Edits to a minibinder against a DUF4019 domain protein

The target was a DUF4019 domain-containing protein from Comamonadaceae.

Target sequence: MRLFKYFIALMLLISITACNDEDNLNNMKRHVNAFHENYNSGNYEANYKWLTKYSGMTVSLDQYERDFQYIKSKLGDFKESNIQNINFDQTTKDGRKLVRISFDSKFSNGIGKEFFYFGERNEFYRYELFSDNLLR

Starting binder sequence: MRLSIYLKDGDKIKRYFVILKDNPEQFFSFIDKLRKNPDGASKKLEEFLKELKKSGEITHLEEVESDEPDDDDFLYPRPVF

The two are predicted to dock like this:
């Protein structure tokens, strides 16, 4: 029975694919850490330069910086976060697959929920934030 | 600032993308009041969005489809970057 060799080879290929997904996730987590370091240091331009633009949905650097200055005025510095969910079923309008990583995050002035969206090649597509502190 | 906000209209979930021209503080304060008194809040929010679009405080207002069933997102604006 020589078909067993091909079955083992197929199982090895499945394993290699799983390792590549974990490497991509680790790279996404490193990006998130760098995002928070840049946020804390006020280097919003670095985070802005990473964004992959959606058609018709871009903001200027100046607006991006003012918006994050407002957010930091309400939330303070980032302190720590924990992953709550990783969603692989996100798709853009033009059919690109996204990974969404959701966090419960602590800032010096309060808590928030953060959402990071990455493409399959670790492109940084979007950041979303949800916090009671923004309302006050 | 660019925002996403969810609301319920009966059994329908609606999501709006909103671009505010200036400082979001007054918009967020209004949302805070709606969350404290949620009766009729979806209708009040839609009326407010239309008023702000007419006045130019909102430069972009778009209803979008969403299948995200998260109850704690309703009437809570989410900045989008």
């Amino acid at each position: 029975m020589r078909l067993f060799k091909y079955f083992i080879a197929l199982m090895l290929l499945i394993s290699i694919t799983a390792c590549n997904d974990e490497d991509n996730l680790n790279n996404m987590k490193r990006h998130v850490n760098a995002f928070h370091e840049n946020y804390n240091s006020g280097n919003y331009e670095a985070n802005y330069k990473w964004l992959t633009k959606y058609s018709g949905m871009t903001v200027s650097l100046d607006q991006y910086e003012r918006d994050f200055q407002y957010i930091k005025s309400k939330l303070g510095d980032f302190k720590e976060s924990n992953i709550q969910n990783i969603n692989f079923d996100q798709t853009t309008k033009d059919g690109r697959k996204l990974v969404r990583i959701s966090f419960d995050s602590k800032f010096s002035n309060g808590i928030g929920k953060e959402f990071f969206y990455f493409g399959e090649r670790n492109e940084f597509y979007r950041y979303e934030l949800f916090s009671d502190n923004l309302l006050r | 600032m660019r925002l996403s906000i969810y609301l319920k209209d009966g059994d329908k979930i609606k999501r709006y993308f909103v671009i505010l021209k200036d400082n979001p503080e007054q918009f967020f304060s209004f949302i805070d009041k709606l969350r404290k008194n949620p009766d009729g809040a979806s209708k009040k929010l839609e009326e407010f969005l239309k008023e702000l679009k007419k006045s130019g405080e909102i430069t972009h207002l778009e209803e979008v489809e969403s299948d995200e069933p998260d109850d704690d997102d309703f009437l809570y604006p989410r900045p989008v970057f």

All structures and effects on binding described here were computed, and none was measured in an experiment.

The first candidate combined the binder edits R15S and P24N. Should both be made, the prediction ran, recognition of the target would continue about unaltered. In the binder's second strand, R15 had formed a salt bridge with target E128 while lying near the like-charged target R126. Serine gave up both the attraction and the repulsion, which may have cancelled. In the first helix, N24 rested against target Y70 as the proline had. The starting design remained the parent sequence.

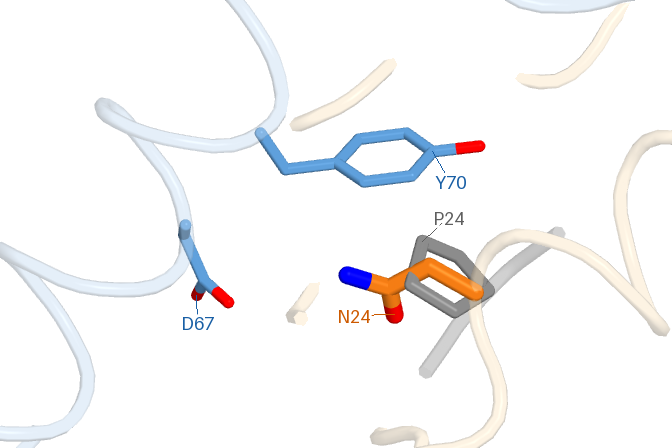
P24N near target D67 and Y70, with the old side chain in gray, the new one in orange and target residues in blue. The close-ups each come from a single predicted structure, whose polar contacts are dashed; a bond that most other predictions lack is treated as absent in the text.

In comparison to the parent sequence, the binder carrying S29H showed essentially no change in predicted affinity. S29, in the first helix, had no lasting contact with the target, and histidine only grazed target L135 and R136, probably too lightly to matter. The edit was not kept.

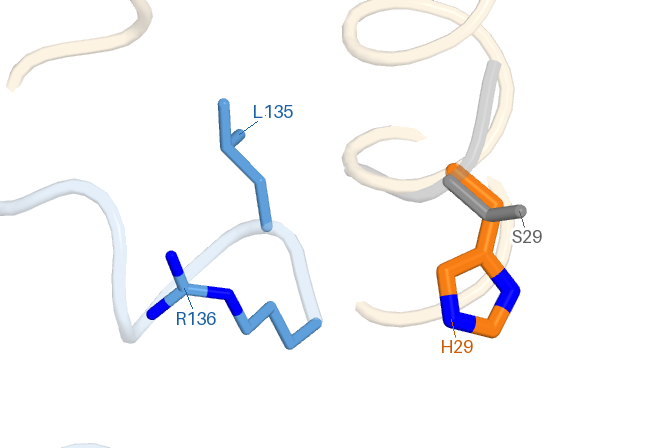
S29H with target L135 and R136.

The variant with F28Y and F81E, scored against the target, showed a loss in predicted affinity and was dropped. Binder Y28, in the first helix, kept the phenylalanine's contacts with target Y70, L134 and L135. At the end of the binder's fourth strand, F81 had nestled among target Y64, D67, F68, I71 and Y127. Glutamate preserved the backbone hydrogen bond to Y127 but lost the packing against Y64, I71 and Y127, and brought a negative charge close to target D67. An acid in this largely hydrophobic site seemed the likelier cause, though neither edit was tested alone.

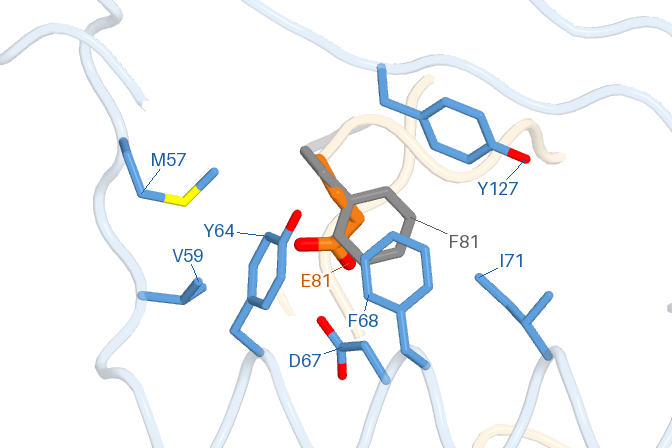
F81E with target M57, V59, Y64, D67, F68, I71 and Y127.

Per the model, K21R probably left recognition of the target intact. This binder loop residue only brushed target Q63 as either lysine or arginine, and its charge was unchanged. The parent sequence kept K21.

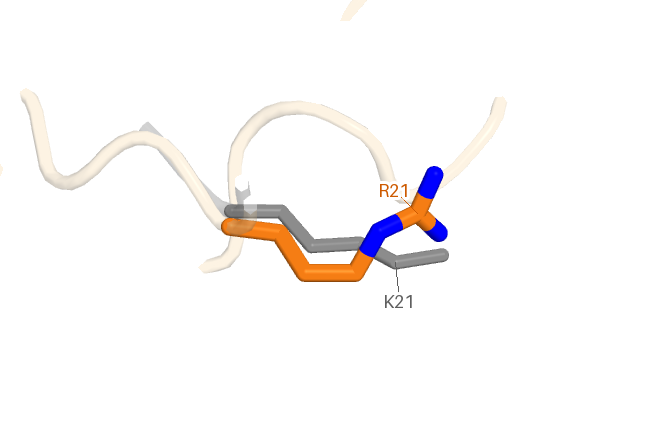
K21R, with no target residue near enough to be drawn.

If M1V was made, binding to the target was predicted to be far poorer. M1, at the start of the binder's first strand, had lain against target D67 and Y70, whereas the shorter, branched valine reached only D67. Binder Y76 also lost its packing against target S131 and its hydrogen bonds to the backbone of S131 and D132. Methionine's long, flexible side chain may have been needed to cover the ring of target Y70. The edit was discarded.

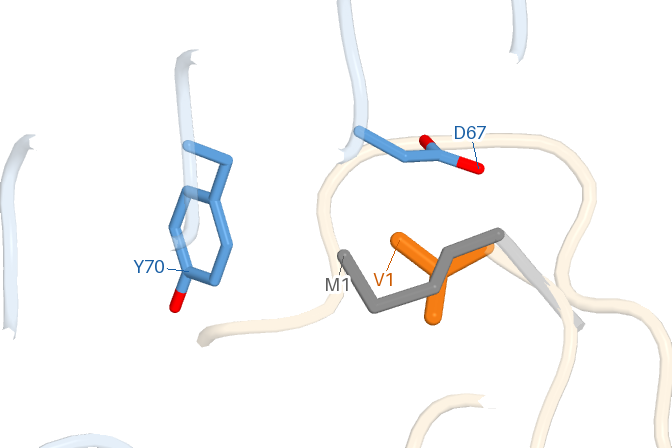
M1V with target D67 and Y70.

Should E68D be made, recognition of the target was expected to stay much the same. Binder E68, in a loop, had no stable partner, while D68 formed a backbone hydrogen bond to target R100. Binder Y76 meanwhile lost its hydrogen bonds to the backbone of target S131 and D132, possibly offsetting the gain. The parent sequence was unchanged.

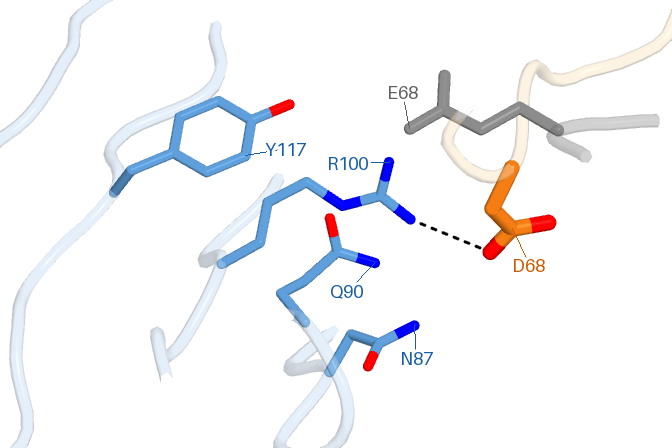
E68D with target N87, Q90, R100 and Y117.

Compared with the parent sequence, the binder carrying R2M showed about the same computed affinity. In the first strand, R2 had leaned on target M57 and hydrogen-bonded to its backbone. Methionine lost that bond but lay against both M57 and V59 of the target, apparently an even trade of polar for hydrophobic contact. It was not carried forward.

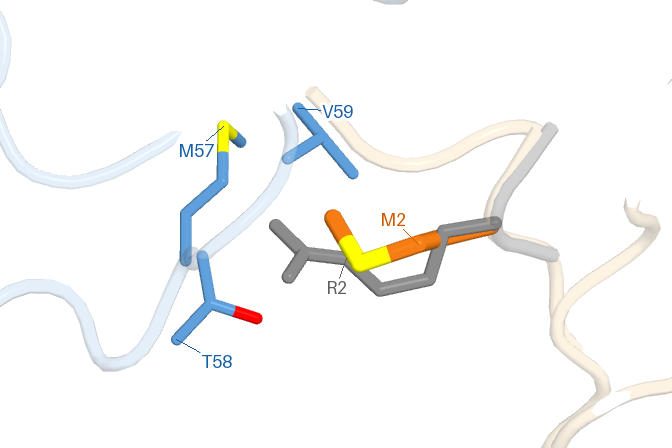
R2M with target M57, T58 and V59.

Variant E68N, scored against the target, gave no appreciable change in predicted affinity. Neither side chain held a contact from this binder loop position, which suggested that its negative charge contributed little. E68 stayed.

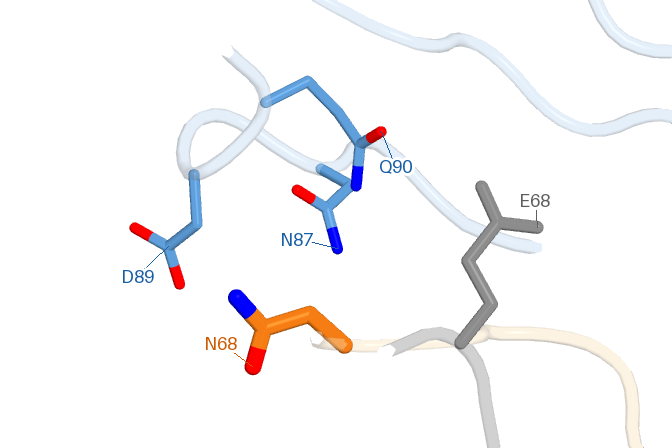
E68N with target N87, D89 and Q90, the old binder superimposed on the new pose.

According to the model, R2A probably preserved recognition of the target. Alanine lost both the packing and the hydrogen bond with target M57 and only skimmed target D67. Since removing most of the side chain had no evident cost, the arginine's contacts appeared dispensable. The edit was not adopted.

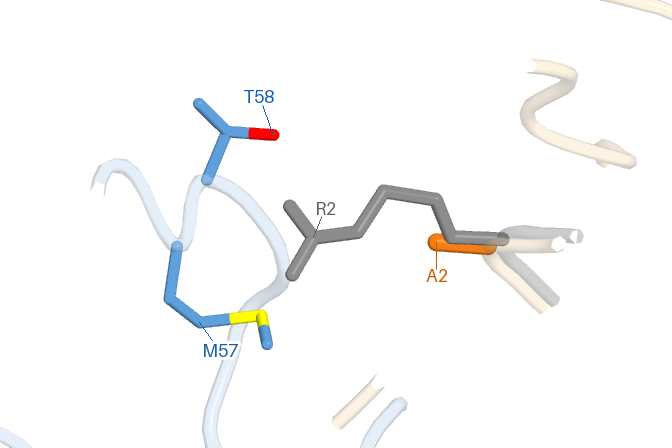
R2A with target M57 and T58.

If D67E was made in the binder, predicted binding was comparable. The edit lengthened an acidic loop side chain that had no persistent contact with the target before or after, and it was not retained.

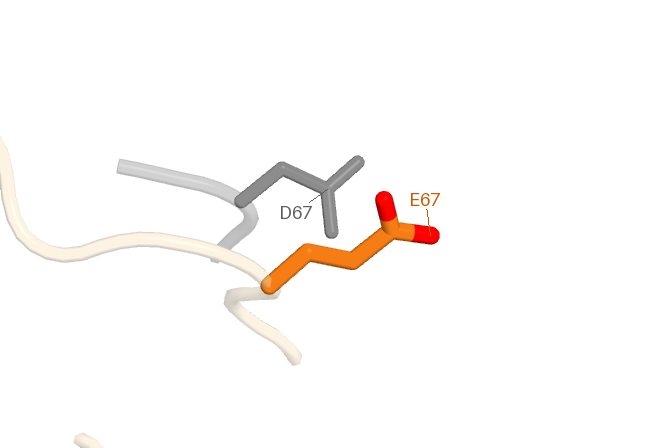
Binder edit D67E, with no target residue close enough to show.

Should V80Q be made, recognition was predicted to continue largely unaltered. In the binder's fourth strand, V80 had sat against target R126 and E128. Glutamine kept both contacts and added a hydrogen bond to E128, while binder Y76 stopped packing against target D132. A new hydrogen bond often just replaces one to water, which may be why nothing was gained. V80 remained.

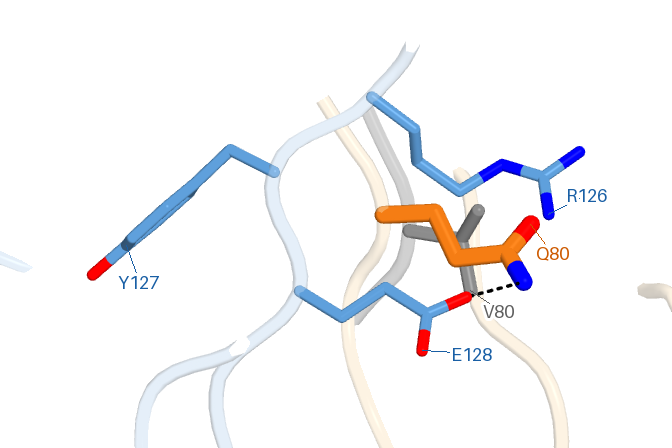
V80Q with target R126, Y127 and E128.

Relative to the parent sequence, the candidate carrying R2D and N23S showed no real change in modelled affinity. Binder D2 still touched target M57, without the hydrogen bond, and the loop edit N23S removed only a faint contact with target Y70. Even a reversal of charge seemed tolerated at binder position 2. Neither edit was kept.

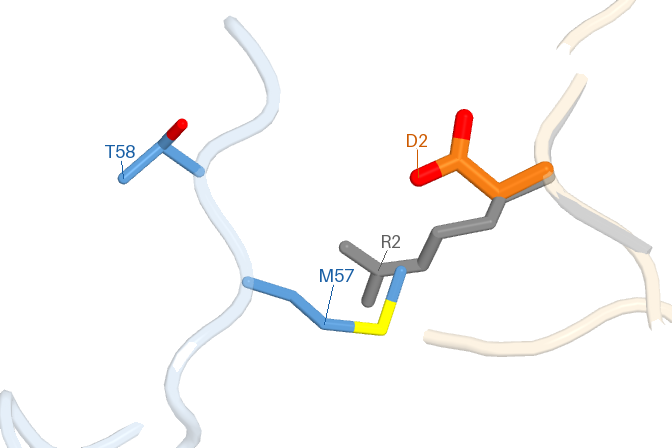
R2D with target M57 and T58.

The variant with F28V and R35G, scored against the target, showed a large loss in predicted affinity and was dropped. Both edits lay in the binder's first helix. The ring of F28 had spanned target Y70, L134 and L135, but valine reached only L135. Glycine removed the light contacts of R35 with target D132 and L135, and it also tends to destabilize helices. Binder Y76 lost some of its hold on target S131 and D132 as well. The smaller hydrophobic footprint was a plausible cause, but its effect could not be separated from that of the glycine.

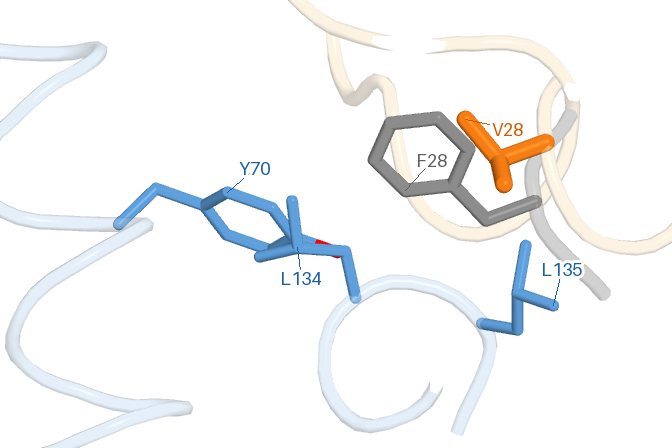
F28V with target Y70, L134 and L135.

Per the model, R2K with D71S probably left recognition intact. Binder K2 lost the contacts with target M57, and binder loop position 71 had no regular partner as either aspartate or serine. Binder Y76 shed the same contacts as it had with M1V and with the F28V and R35G pair, so those losses alone were unlikely to explain the earlier drops. The parent sequence stood.

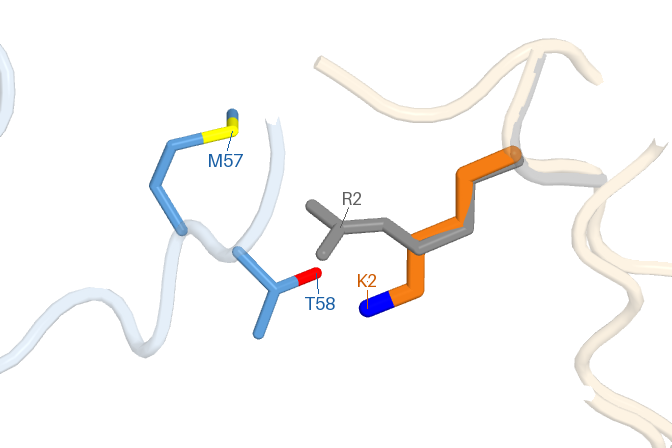
R2K with target M57 and T58.

If R2I and F81L were made together, binding was expected to be comparable. Binder I2 lay against target M57 and V59. Binder L81 no longer reached target Y64 or I71, but it kept contact with D67, F68 and Y127, along with the backbone hydrogen bond to Y127. Set beside the glutamate candidate, this suggested that hydrophobic character mattered more here than an aromatic ring, although I2 might have compensated for a loss. Neither edit was carried forward.

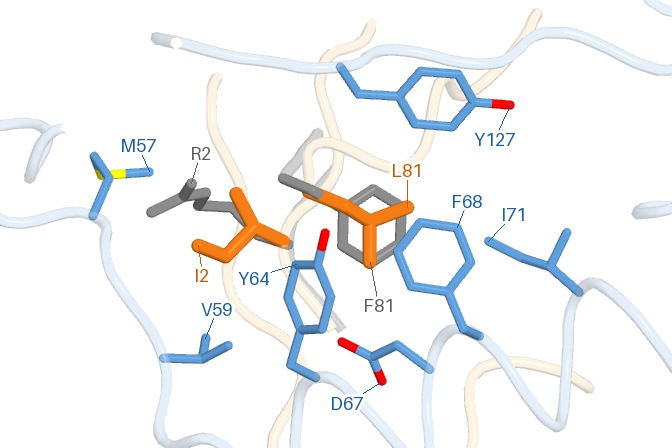
F81L and R2I with target M57, V59, Y64, D67, F68, I71 and Y127.

Should D71S and P77V be made, recognition of the target was predicted to improve. In the binder's loop, S71 now rested against target F130, where the aspartate had made no lasting contact. In the fourth strand, P77 had pressed on target L135, whereas valine only brushed L129 and F130. Elsewhere, binder R2 met target V59, binder I31 met target L135 and binder E25 hydrogen-bonded to target Y70. The salt bridge from binder D72 to target K113 was lost, as were the contacts of binder Y76 with target S131.

Valine suits a strand better than proline and may have let the binder settle differently. D71S had brought no gain alongside R2K, but P77V was never tried alone, so the credit belonged to the pair. This candidate became the parent sequence.

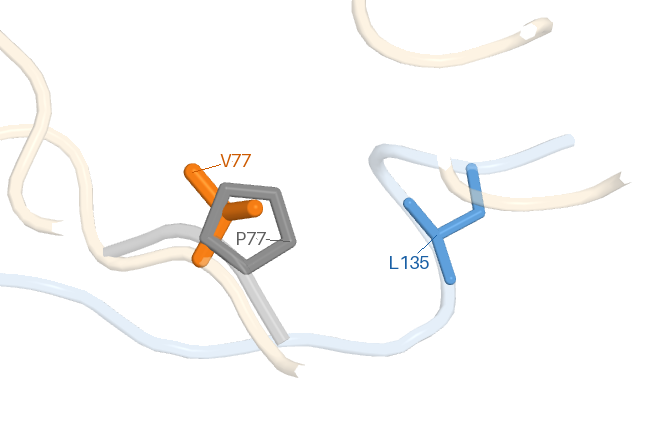
P77V with target L135.

In comparison to the new parent sequence, the binder carrying R78K showed a gain in predicted affinity. In the fourth strand, R78 had lain along target F115, L129 and F130 and formed a salt bridge with target E128, close to the like-charged target R100. Lysine kept all of this and also packed against E128. Binder D70 came near the negative charge of E128, and binder R2 stopped packing against target M57. The slimmer lysine may have fitted better, though the contacts did not clearly explain the gain. R78K joined D71S and P77V in the parent sequence.

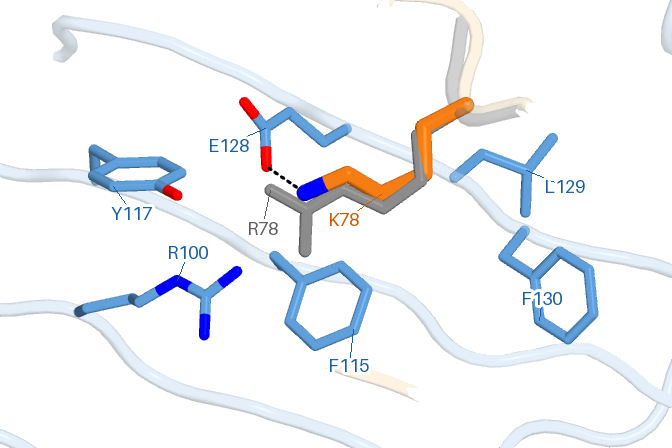
R78K with target R100, F115, Y117, E128, L129 and F130.

The variant with M1A and I19R, scored against the target, showed a large loss in computed affinity and was discarded. Binder M1 had covered target D67 and Y70, while I19, in the second strand, had only grazed target T58. The edited binder could not be placed reliably on the target, so there were no new contacts to read. The result agreed with M1V in suggesting that a short side chain at position 1 was costly, but the new arginine could also have contributed.

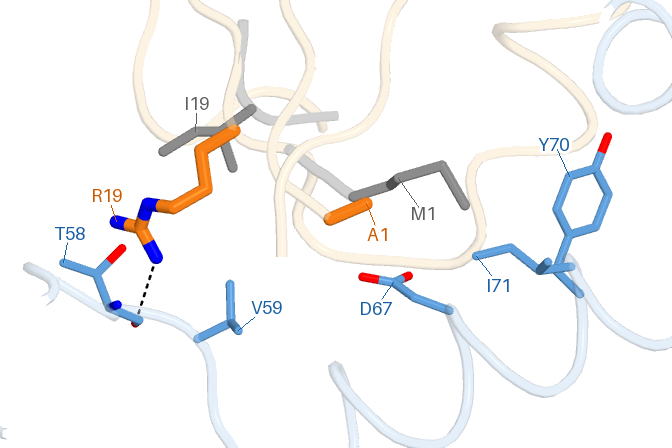
M1A and I19R with target T58, V59, D67, Y70 and I71.

By the model's estimate, G40N with D70V probably left recognition as it was. Binder loop position 40 had no stable contact either way. In another binder loop, D70 had touched target F115 and formed a salt bridge with target R100 while lying near the like-charged target E128. Valine exchanged both charge interactions for packing against target F115 and F130 and a backbone hydrogen bond to K113, but binder K78 lost contact with target L129 and F130. Gains and losses seemed to balance, and the edits were not kept.

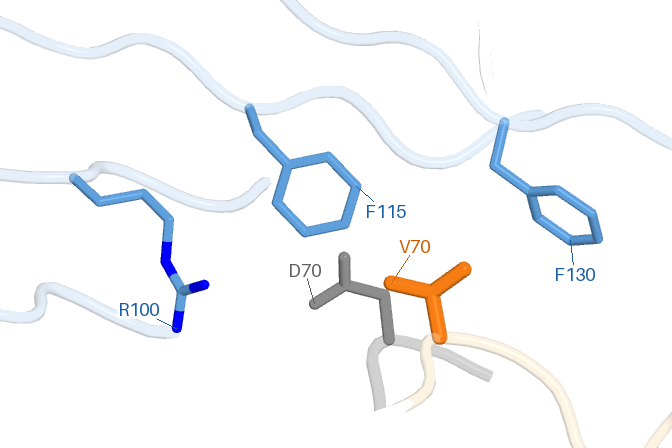
D70V with target R100, F115 and F130.

The best design overall carried D71S, P77V and R78K, and it was predicted to bind better than the starting design.

Final binder sequence: MRLSIYLKDGDKIKRYFVILKDNPEQFFSFIDKLRKNPDGASKKLEEFLKELKKSGEITHLEEVESDEPDSDDFLYVKPVF

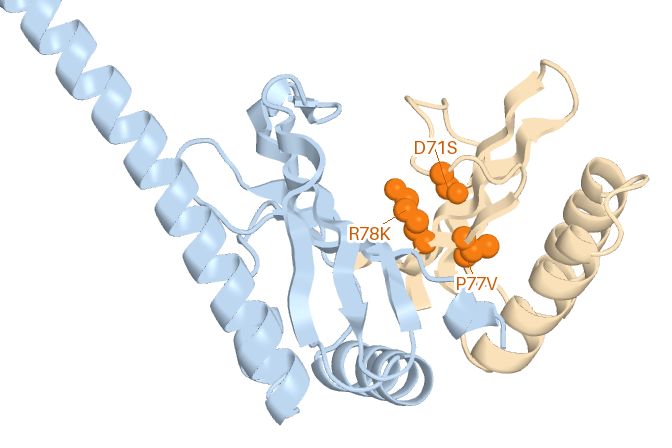
The whole final complex, with the target in pale blue, the binder in pale orange and the side chains that differ from the start as orange spheres.

The predictions favored a binder whose fourth strand paired with the target, backbone to backbone, from binder P79 to target L129 and from binder F81 to target Y127. Binder position 81 suited a sizeable hydrophobic side chain, phenylalanine or apparently leucine, against target F68 and Y127. At position 78, lysine was preferred to arginine for lying along target F115 and F130 and pairing with E128. Valine at 77 and serine at 71 were favored together. Beyond that strand, the predictions favored the long methionine at binder position 1, against target D67 and Y70, and a large aromatic residue at 28 spanning target Y70, L134 and L135.

Binder position 2 accepted widely different side chains, and the edits tried at 15, 21, 23, 24, 29, 40, 67, 68, 70 and 80 made little predicted difference, even where they added a hydrogen bond. The clearest thing to avoid was shortening binder M1. On the less certain evidence of paired edits, the predictions also disfavored an acid at binder position 81, near target D67, and a small side chain at 28 combined with glycine at 35.